The target is the Xcc1710-like domain-containing protein from Pseudomonadota.

Target sequence: MKFTLDADQGVNLIRSYARGEVRIGERVVQSNCIVSADAVITDWSPLRPADLEIEHLEPIFRLEPQVVLLGTGATQLFPARHVRAAFIERGIGLEAMDLGAACRTFNILVQEGRRVAAALFLE

Starting nanobody, numbered sequentially along the chain: DVQLQESGGGLVQAGGSLRLSCAASGSTSSIFLMGWWRQAPGKEREFVARIFLSGYPKLADSVKGRFTISIDSAENTLALQMNRLKPEDTAVYYCFAQTFDSYWGQGTQVTVSS

Computed backbone of the complex, before any changes:
């Protein structure tokens, strides 16, 4: 599969966020999504953090992140025990926080060259 | 504002080597990533290589094993060592730097003759 970065951007940074929307580089995303330095996944089906199941985590694991930020919308919500266990057994850090905190932390970690993925719930 | 100055381009025979350099000047303290893109006549600009100032490189599949990217983070000086060059590598090579914004150099021509 061919992977091509945007000609006007080296790695993804989240440029703005609001309820129901995040802007990643020049791309506006209006659905729950997964973001890394090199990828934006927009066909991600869980509606709420409580709806996360193991099948929803596979796109995240394929990005091979060292740490995952779970942006849970307007307020911080904690993922279910079986979800947390899946990250623990793979040695992947998982940090849950509100959407704004996740976006800001993602940018910091990307700029440091860390292998981070952000799973963002926009509501 | 970041200014980027490339050097090291030129004409080389297939199988040969070139080393490109890029010096960043201006407001460089916010640069976290530098890289190289190239554009061949009639084609879109394509990714070649990038490196974080922290030292994590990535190269395009078409150049892996032949090209090496490095950066002197203290001087914000980027290098691309290009070995075993092919005619398909002929392009204008652009230095790229990223802060919250993106900055491009003017490009340097690399021509690989068969």

Every structure and binding effect described here is inferred by computation, and none has been observed experimentally.

## Trial 1: L33A, S54N, F96L, Q98R

The nanobody takes L33A in CDR1, S54N in CDR2, and F96L and Q98R in CDR3, and comes out ahead of the starting design in the prediction. Q98 hydrogen-bonds to the backbone of target V11, whereas R98 also reaches the backbone of D8 and Q9. Arginine's multiple donors plausibly suit this loop, despite the like charge of target R15 nearby. L96 rests against target Q9 instead of G10, N54 moves its backbone hydrogen bond from target E112 to G113, and A33 only grazes target V11.

As the binder resettles, its R50 gains a hydrogen bond to the target G10 backbone, F52 meets target V110, and Y56 trades target G113 for R115. No single swap can be credited, and all four carry forward.

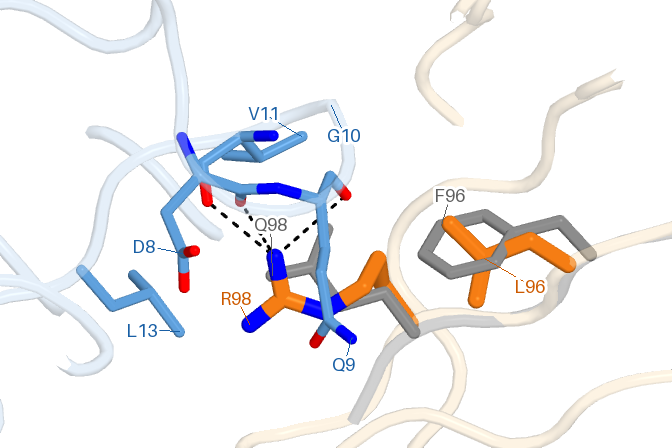
Q98R and F96L near target D8, Q9, G10, V11 and L13, with old side chains in gray, new ones in orange and target residues in blue. Only one of the repeated predictions is pictured each time, with dashes for its possible hydrogen bonds; some don't hold up in repeat predictions, and the text doesn't count them.

## Trial 2: F52M, F100N

With F52M in CDR2 and F100N in CDR3, the design is predicted to bind worse than the best design so far. F52 covers target V11, V110 and G113, but methionine retains only V11. N100 keeps the main-chain hydrogen bond to target R15 while losing the ring's packing against L13 and R15. Reduced nonpolar contact is a likely cost at either site. Both swaps are dropped.

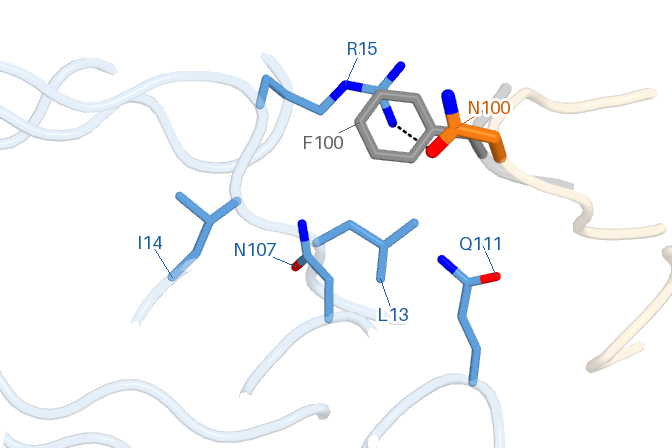
F100N beside target L13, I14, R15, N107 and Q111.

## Trial 3: Y56R

Y56R in CDR2 is predicted to be beneficial. Tyrosine lies against target R115, and arginine preserves that contact while adding a hydrogen bond to the backbone of target G113. A long, flexible donor seems well suited to reaching this loop's backbone, even beside another arginine. The swap joins the best design so far.

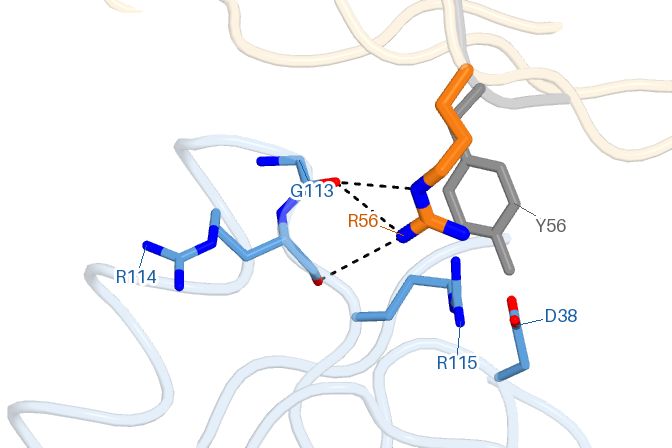
Y56R among target D38, G113, R114 and R115.

## Trial 4: F52V, F100M

Pairing F52V in CDR2 with F100M in CDR3 puts the design far behind in the prediction. No reliable binding arrangement emerges, so the new contacts are unknown. Valine is probably too short to span target V11, V110 and G113 as F52 does, but the simultaneous loss of the F100 ring from target L13 and R15 leaves the cause open. Neither swap is kept.

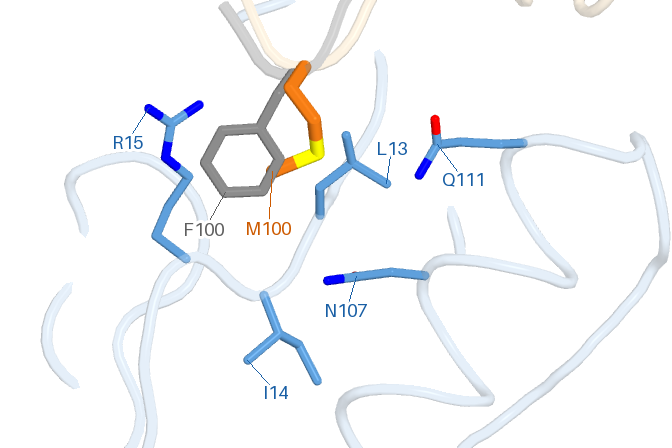
F100M with target L13, I14, R15, N107 and Q111.

## Trial 5: F32L

The modelled interface deteriorates sharply with F32L alone. In CDR1, F32 sits against target V11, L13 and the helix residue Q111, and with leucine the complex can no longer be placed with confidence. Leucine is also hydrophobic, so the site appears to need the size or flat shape of the ring. F32 stays.

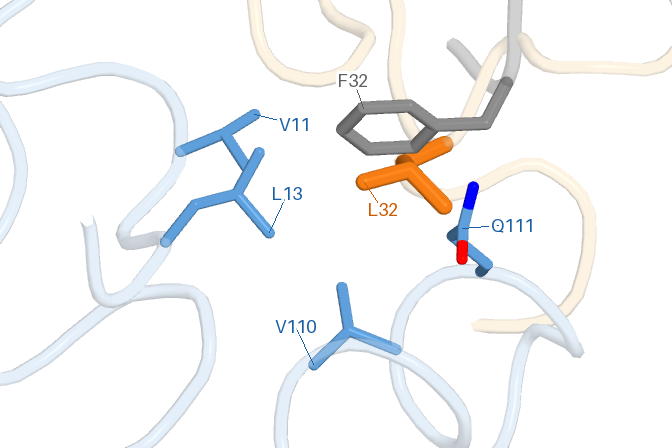
F32L facing target V11, L13, V110 and Q111.

## Trial 6: F100M

On its own, F100M is predicted to be neutral. Methionine retains the contact with target L13 and the main-chain hydrogen bond to R15, giving up only the packing against R15. A flexible nonpolar chain can apparently stand in for this ring. That points to F52V as the main liability in trial 4, although the two swaps could interact. The best design so far keeps F100.

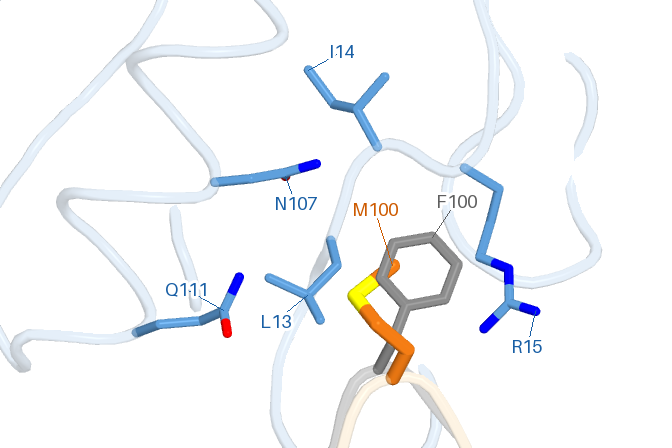
F100M next to target L13, I14, R15, N107 and Q111.

## Trial 7: F32L, A33R, L96F, R98N

F32L and A33R in CDR1, with L96F and R98N in CDR3, are predicted to be strongly deleterious. The model finds no dependable placement. F32L already has this effect alone, so little can be learned about the others, although asparagine would be short for the hydrogen bonds that R98 makes along the backbone of target D8, Q9 and V11. All four are discarded.

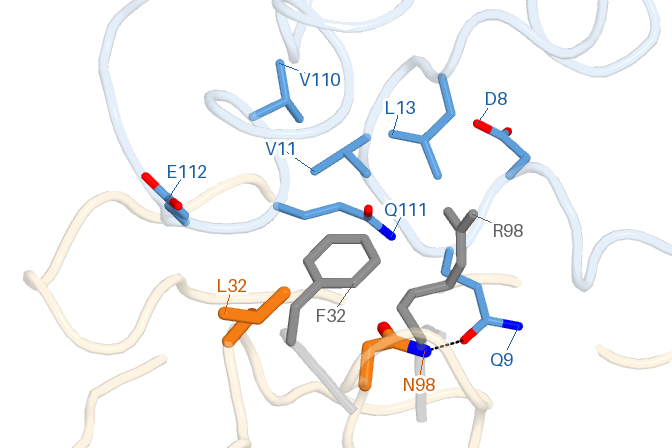
R98N and F32L around target D8, Q9, V11, L13, V110, Q111 and E112.

## Trial 8: F52H, R98K, F100L, D101E

This trial combines F52H in CDR2 with R98K, F100L and D101E in CDR3, and is predicted to bind much worse. The swaps look conservative, yet the docking becomes uncertain. Histidine is more polar than the ring covering target V11 and V110, and lysine has fewer donors than arginine for the target backbone. Leucine and glutamate alter the residues that meet target R15 through packing and a salt bridge, respectively. Any could contribute, and none is retained.

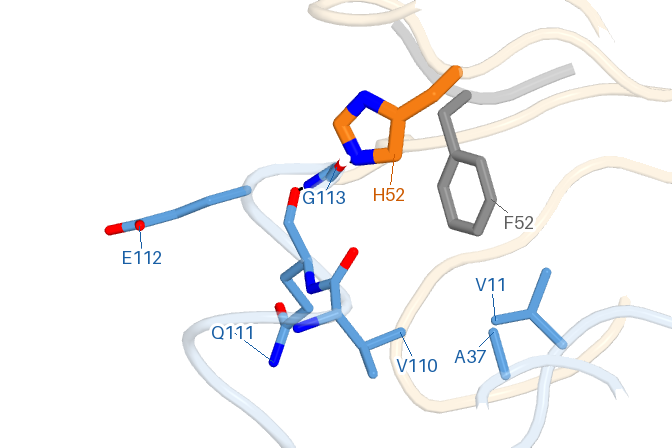
F52H near target V11, A37, V110, Q111, E112 and G113.

## Trial 9: R50L, R56G

After R50L and R56G, both in CDR2, the modelled interface deteriorates severely. R50 forms a salt bridge with target D38, hydrogen-bonds to the G10 backbone and lies against V11, whereas leucine merely brushes G10 and V11. Glycine gives up R56's contacts with target G113 and R115.

The binder also moves, separating its F52 from target V110, N54 from G113, and K58 from its packing against D38. The two arginines may together hold CDR2 in position, and both stay.

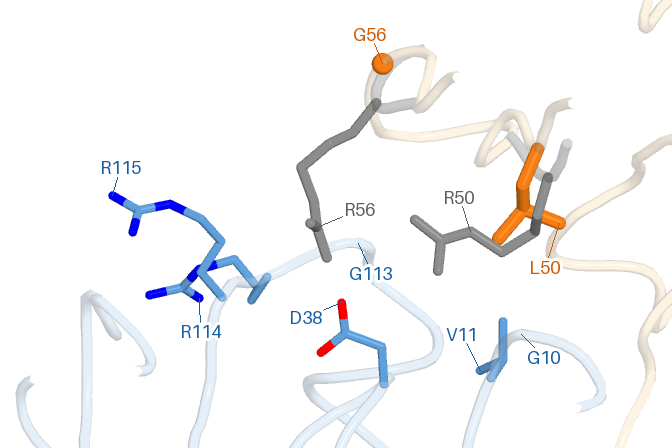
R50L and R56G with target G10, V11, D38, G113, R114 and R115.

## Trial 10: F32A, R56G, R98L, F100R

The design falls far behind in the prediction with F32A, R56G, R98L and F100R, which touch all three CDRs. No trustworthy complex is obtained. Alanine removes the ring over target V11 and L13, glycine and leucine lack side-chain donors for the target backbone, and R100 would bring positive charge toward target R15. These possible costs cannot be separated, and the set is dropped.

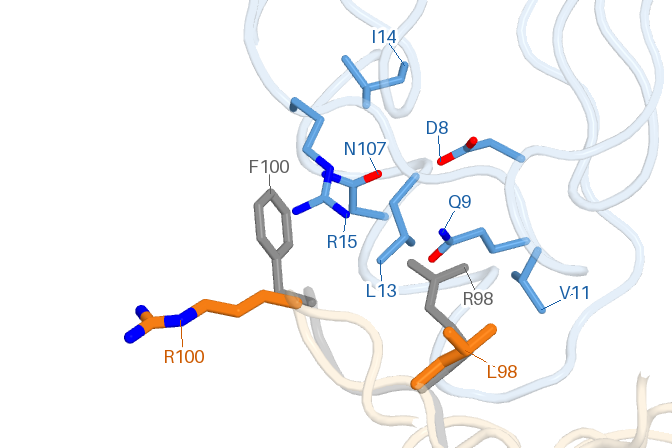
F100R and R98L, laid onto the earlier design's pose, near target D8, Q9, V11, L13, I14, R15 and N107.

## Trial 11: S30G, P57A

With S30G in CDR1 and P57A in CDR2, the modelled interface improves. Neither position touches the target consistently, before or after. Elsewhere, binder R98 gains packing against target V11 while R50 loses it, and binder K58 loses its salt bridge to target D38 but stays in contact. These changes do not explain the gain, though both swaps may give their loops more freedom. Both enter the best design so far.

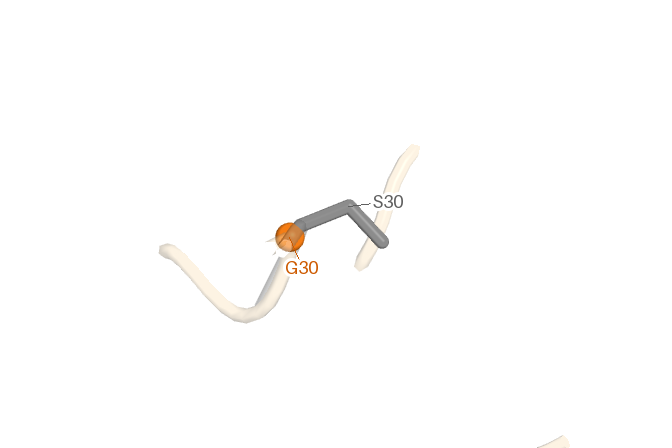
S30G, with no target residue close enough to be drawn.

## Trial 12: A33L

A33L, which restores the starting CDR1 residue, comes out level in the prediction. Alanine makes no lasting contact here, while leucine reaches target V11, and binder K58 regains its salt bridge to target D38. Neither contact seems to add much, a reminder that more contacts need not mean better predicted binding. A33 remains.

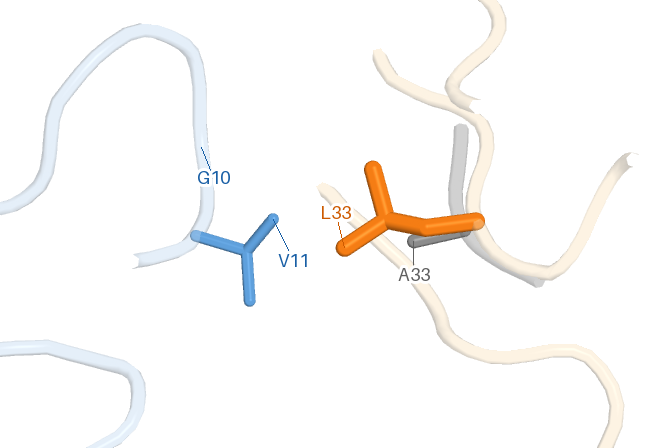
A33L beside target G10 and V11.

## Trial 13: R56Y, A57T, R98Q, F100E

R56Y and A57T in CDR2, together with R98Q and F100E in CDR3, are predicted to bind far worse. Y56 keeps target R115 but loses the G113 hydrogen bond, reversing trial 3, and T57 stays off the target. Q98 contacts target G10 and V11 but bonds only to the V11 backbone, leaving Q9. E100 keeps the main-chain bond to target R15, yet loses the packing against L13 and R15 and forms no salt bridge.

In the altered placement, binder R50 and S102 lose hydrogen bonds to target G10 and Q9, respectively. The return of R50's contact with V11 and K58's salt bridge apparently cannot compensate. No swap carries forward.

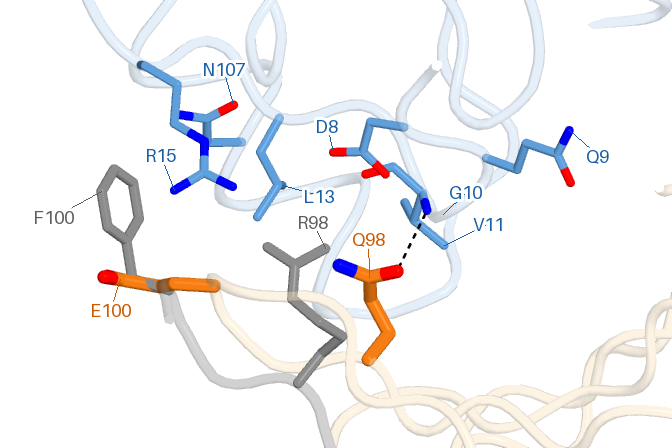
R98Q and F100E among target D8, Q9, G10, V11, L13, R15 and N107.

## Trial 14: F32L, F52Y, R56W, K58I

Combining F32L in CDR1 with F52Y, R56W and K58I in CDR2 is predicted to be highly deleterious. The binder's position becomes unresolved, as with F32L alone. The result therefore says little about an added hydroxyl near target V110, tryptophan near G113 or isoleucine near D38. The best design so far is unchanged.

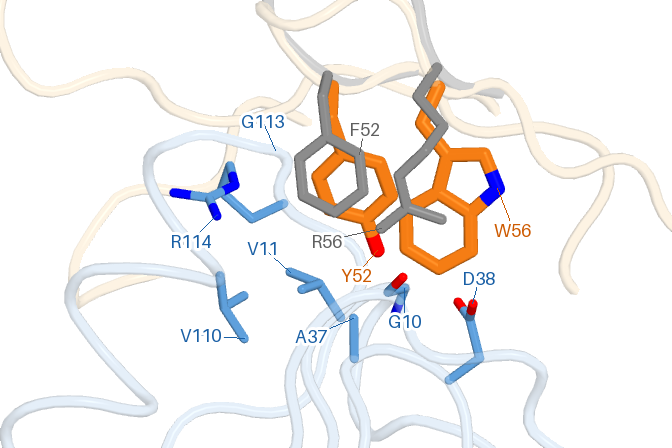
R56W and F52Y, overlaid on the earlier design's pose, with target G10, V11, A37, D38, V110, G113 and R114.

## Trial 15: A33L, L53S, L96F, S102A

A33L in CDR1, L53S in CDR2, and L96F and S102A in CDR3 leave the design far behind in the prediction. L33 meets target V11 and the K58 salt bridge returns, as in the neutral trial 12, while position 53 stays clear of the target.

The losses center on target Q9. F96 lies against G10 instead, A102 cannot make serine's hydrogen bond to Q9, and framework W37 loses Q9 as the binder shifts. This suggests that holding Q9 matters, without isolating a swap. All four are set aside.

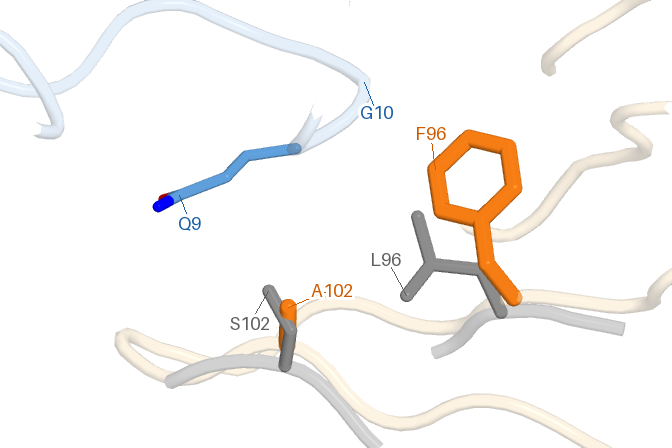
L96F and S102A by target Q9 and G10.

## Trial 16: A33L, N54T, R56Y, F100Y

A33L in CDR1, N54T and R56Y in CDR2, and F100Y in CDR3 make the modelled interface deteriorate greatly. T54 and Y56 only skim target G113, and both hydrogen bonds to its backbone disappear. Y100 keeps its contacts with target R15 but leaves L13.

The binder reorients, costing R98 its packing against target V11 and D101 its salt bridge to target R15. The L33 contact with V11 and the K58 salt bridge reappear. Releasing G113 is a plausible contributor to the decline, and nothing is kept.

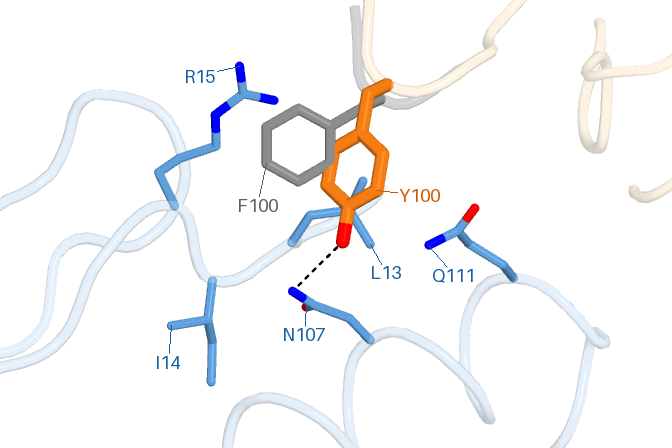
F100Y alongside target L13, I14, R15, N107 and Q111.

## Trial 17: F32K, R50W, R56G, T99D

With F32K in CDR1, R50W and R56G in CDR2, and T99D in CDR3, the design is predicted to bind far worse. No credible bound arrangement results. K32 and D99 would place charges near nonpolar target L13, which F32 covers and T99 lightly touches. Tryptophan cannot replace R50's salt bridge to target D38, and glycine removes the side chain that bonds to target G113. The cause is not isolated, and the swaps are dropped.

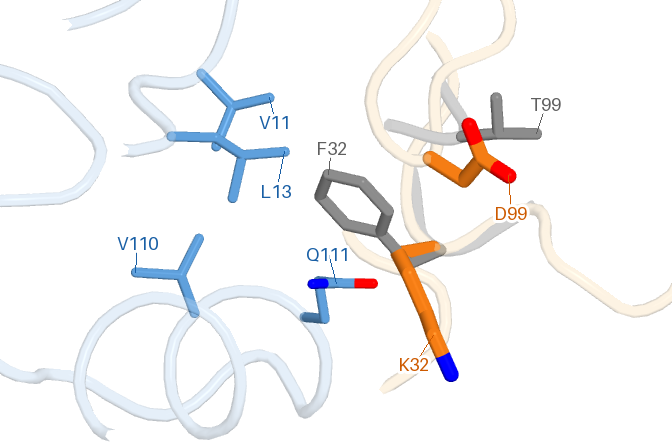
F32K and T99D, superimposed on the earlier design's pose, near target V11, L13, V110 and Q111.

## The final design

The overall best is the design from trial 11, carrying S30G, L33A, S54N, Y56R, P57A, F96L and Q98R. It is predicted to bind far better than the start, and its interface is modelled with confidence.

Final sequence: DVQLQESGGGLVQAGGSLRLSCAASGSTSGIFAMGWWRQAPGKEREFVARIFLNGRAKLADSVKGRFTISIDSAENTLALQMNRLKPEDTAVYYCLARTFDSYWGQGTQVTVSS

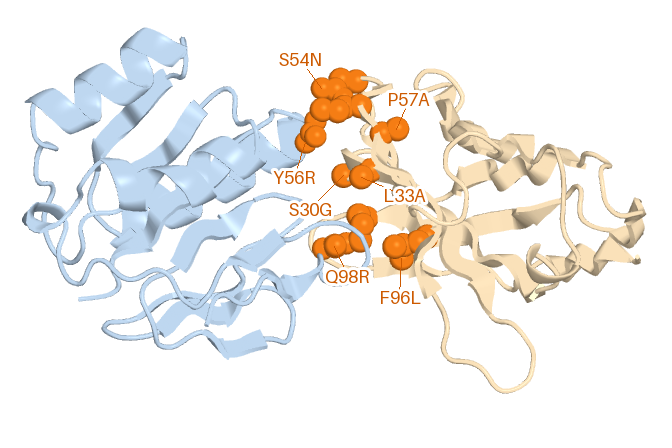
The whole final complex, with the target in pale blue, the binder in pale orange and side chains that differ from the start as orange spheres.

The predictions favor a binder that covers the target's nonpolar V11, L13 and V110 with phenylalanines at positions 32 and 52. The evidence is most direct for F32, where even leucine is strongly deleterious in the model. Position 100 appears to want a nonpolar side chain that reaches target L13, with phenylalanine and methionine about equal.

Around this patch, the predictions favor hydrogen-bond donors for the target's loop backbone: binder R98 for Q9 and V11, R50 for G10, and N54 and R56 for G113. Of these, only R56 is supported by a swap made alone. The preferred design also pairs binder R50 with target D38 and D101 with R15, and surrounds target Q9 with W37, L96 and S102.

Alanine and leucine serve about equally at position 33, and the K58 salt bridge seems dispensable. G30 and A57 are favored as a pair despite lying off the interface. The changes to avoid, on these predictions, are shrinking the rings at 32 and 52, making position 100 polar or charged, and removing the arginines or the contacts with target Q9, although most of these warnings come from combined swaps.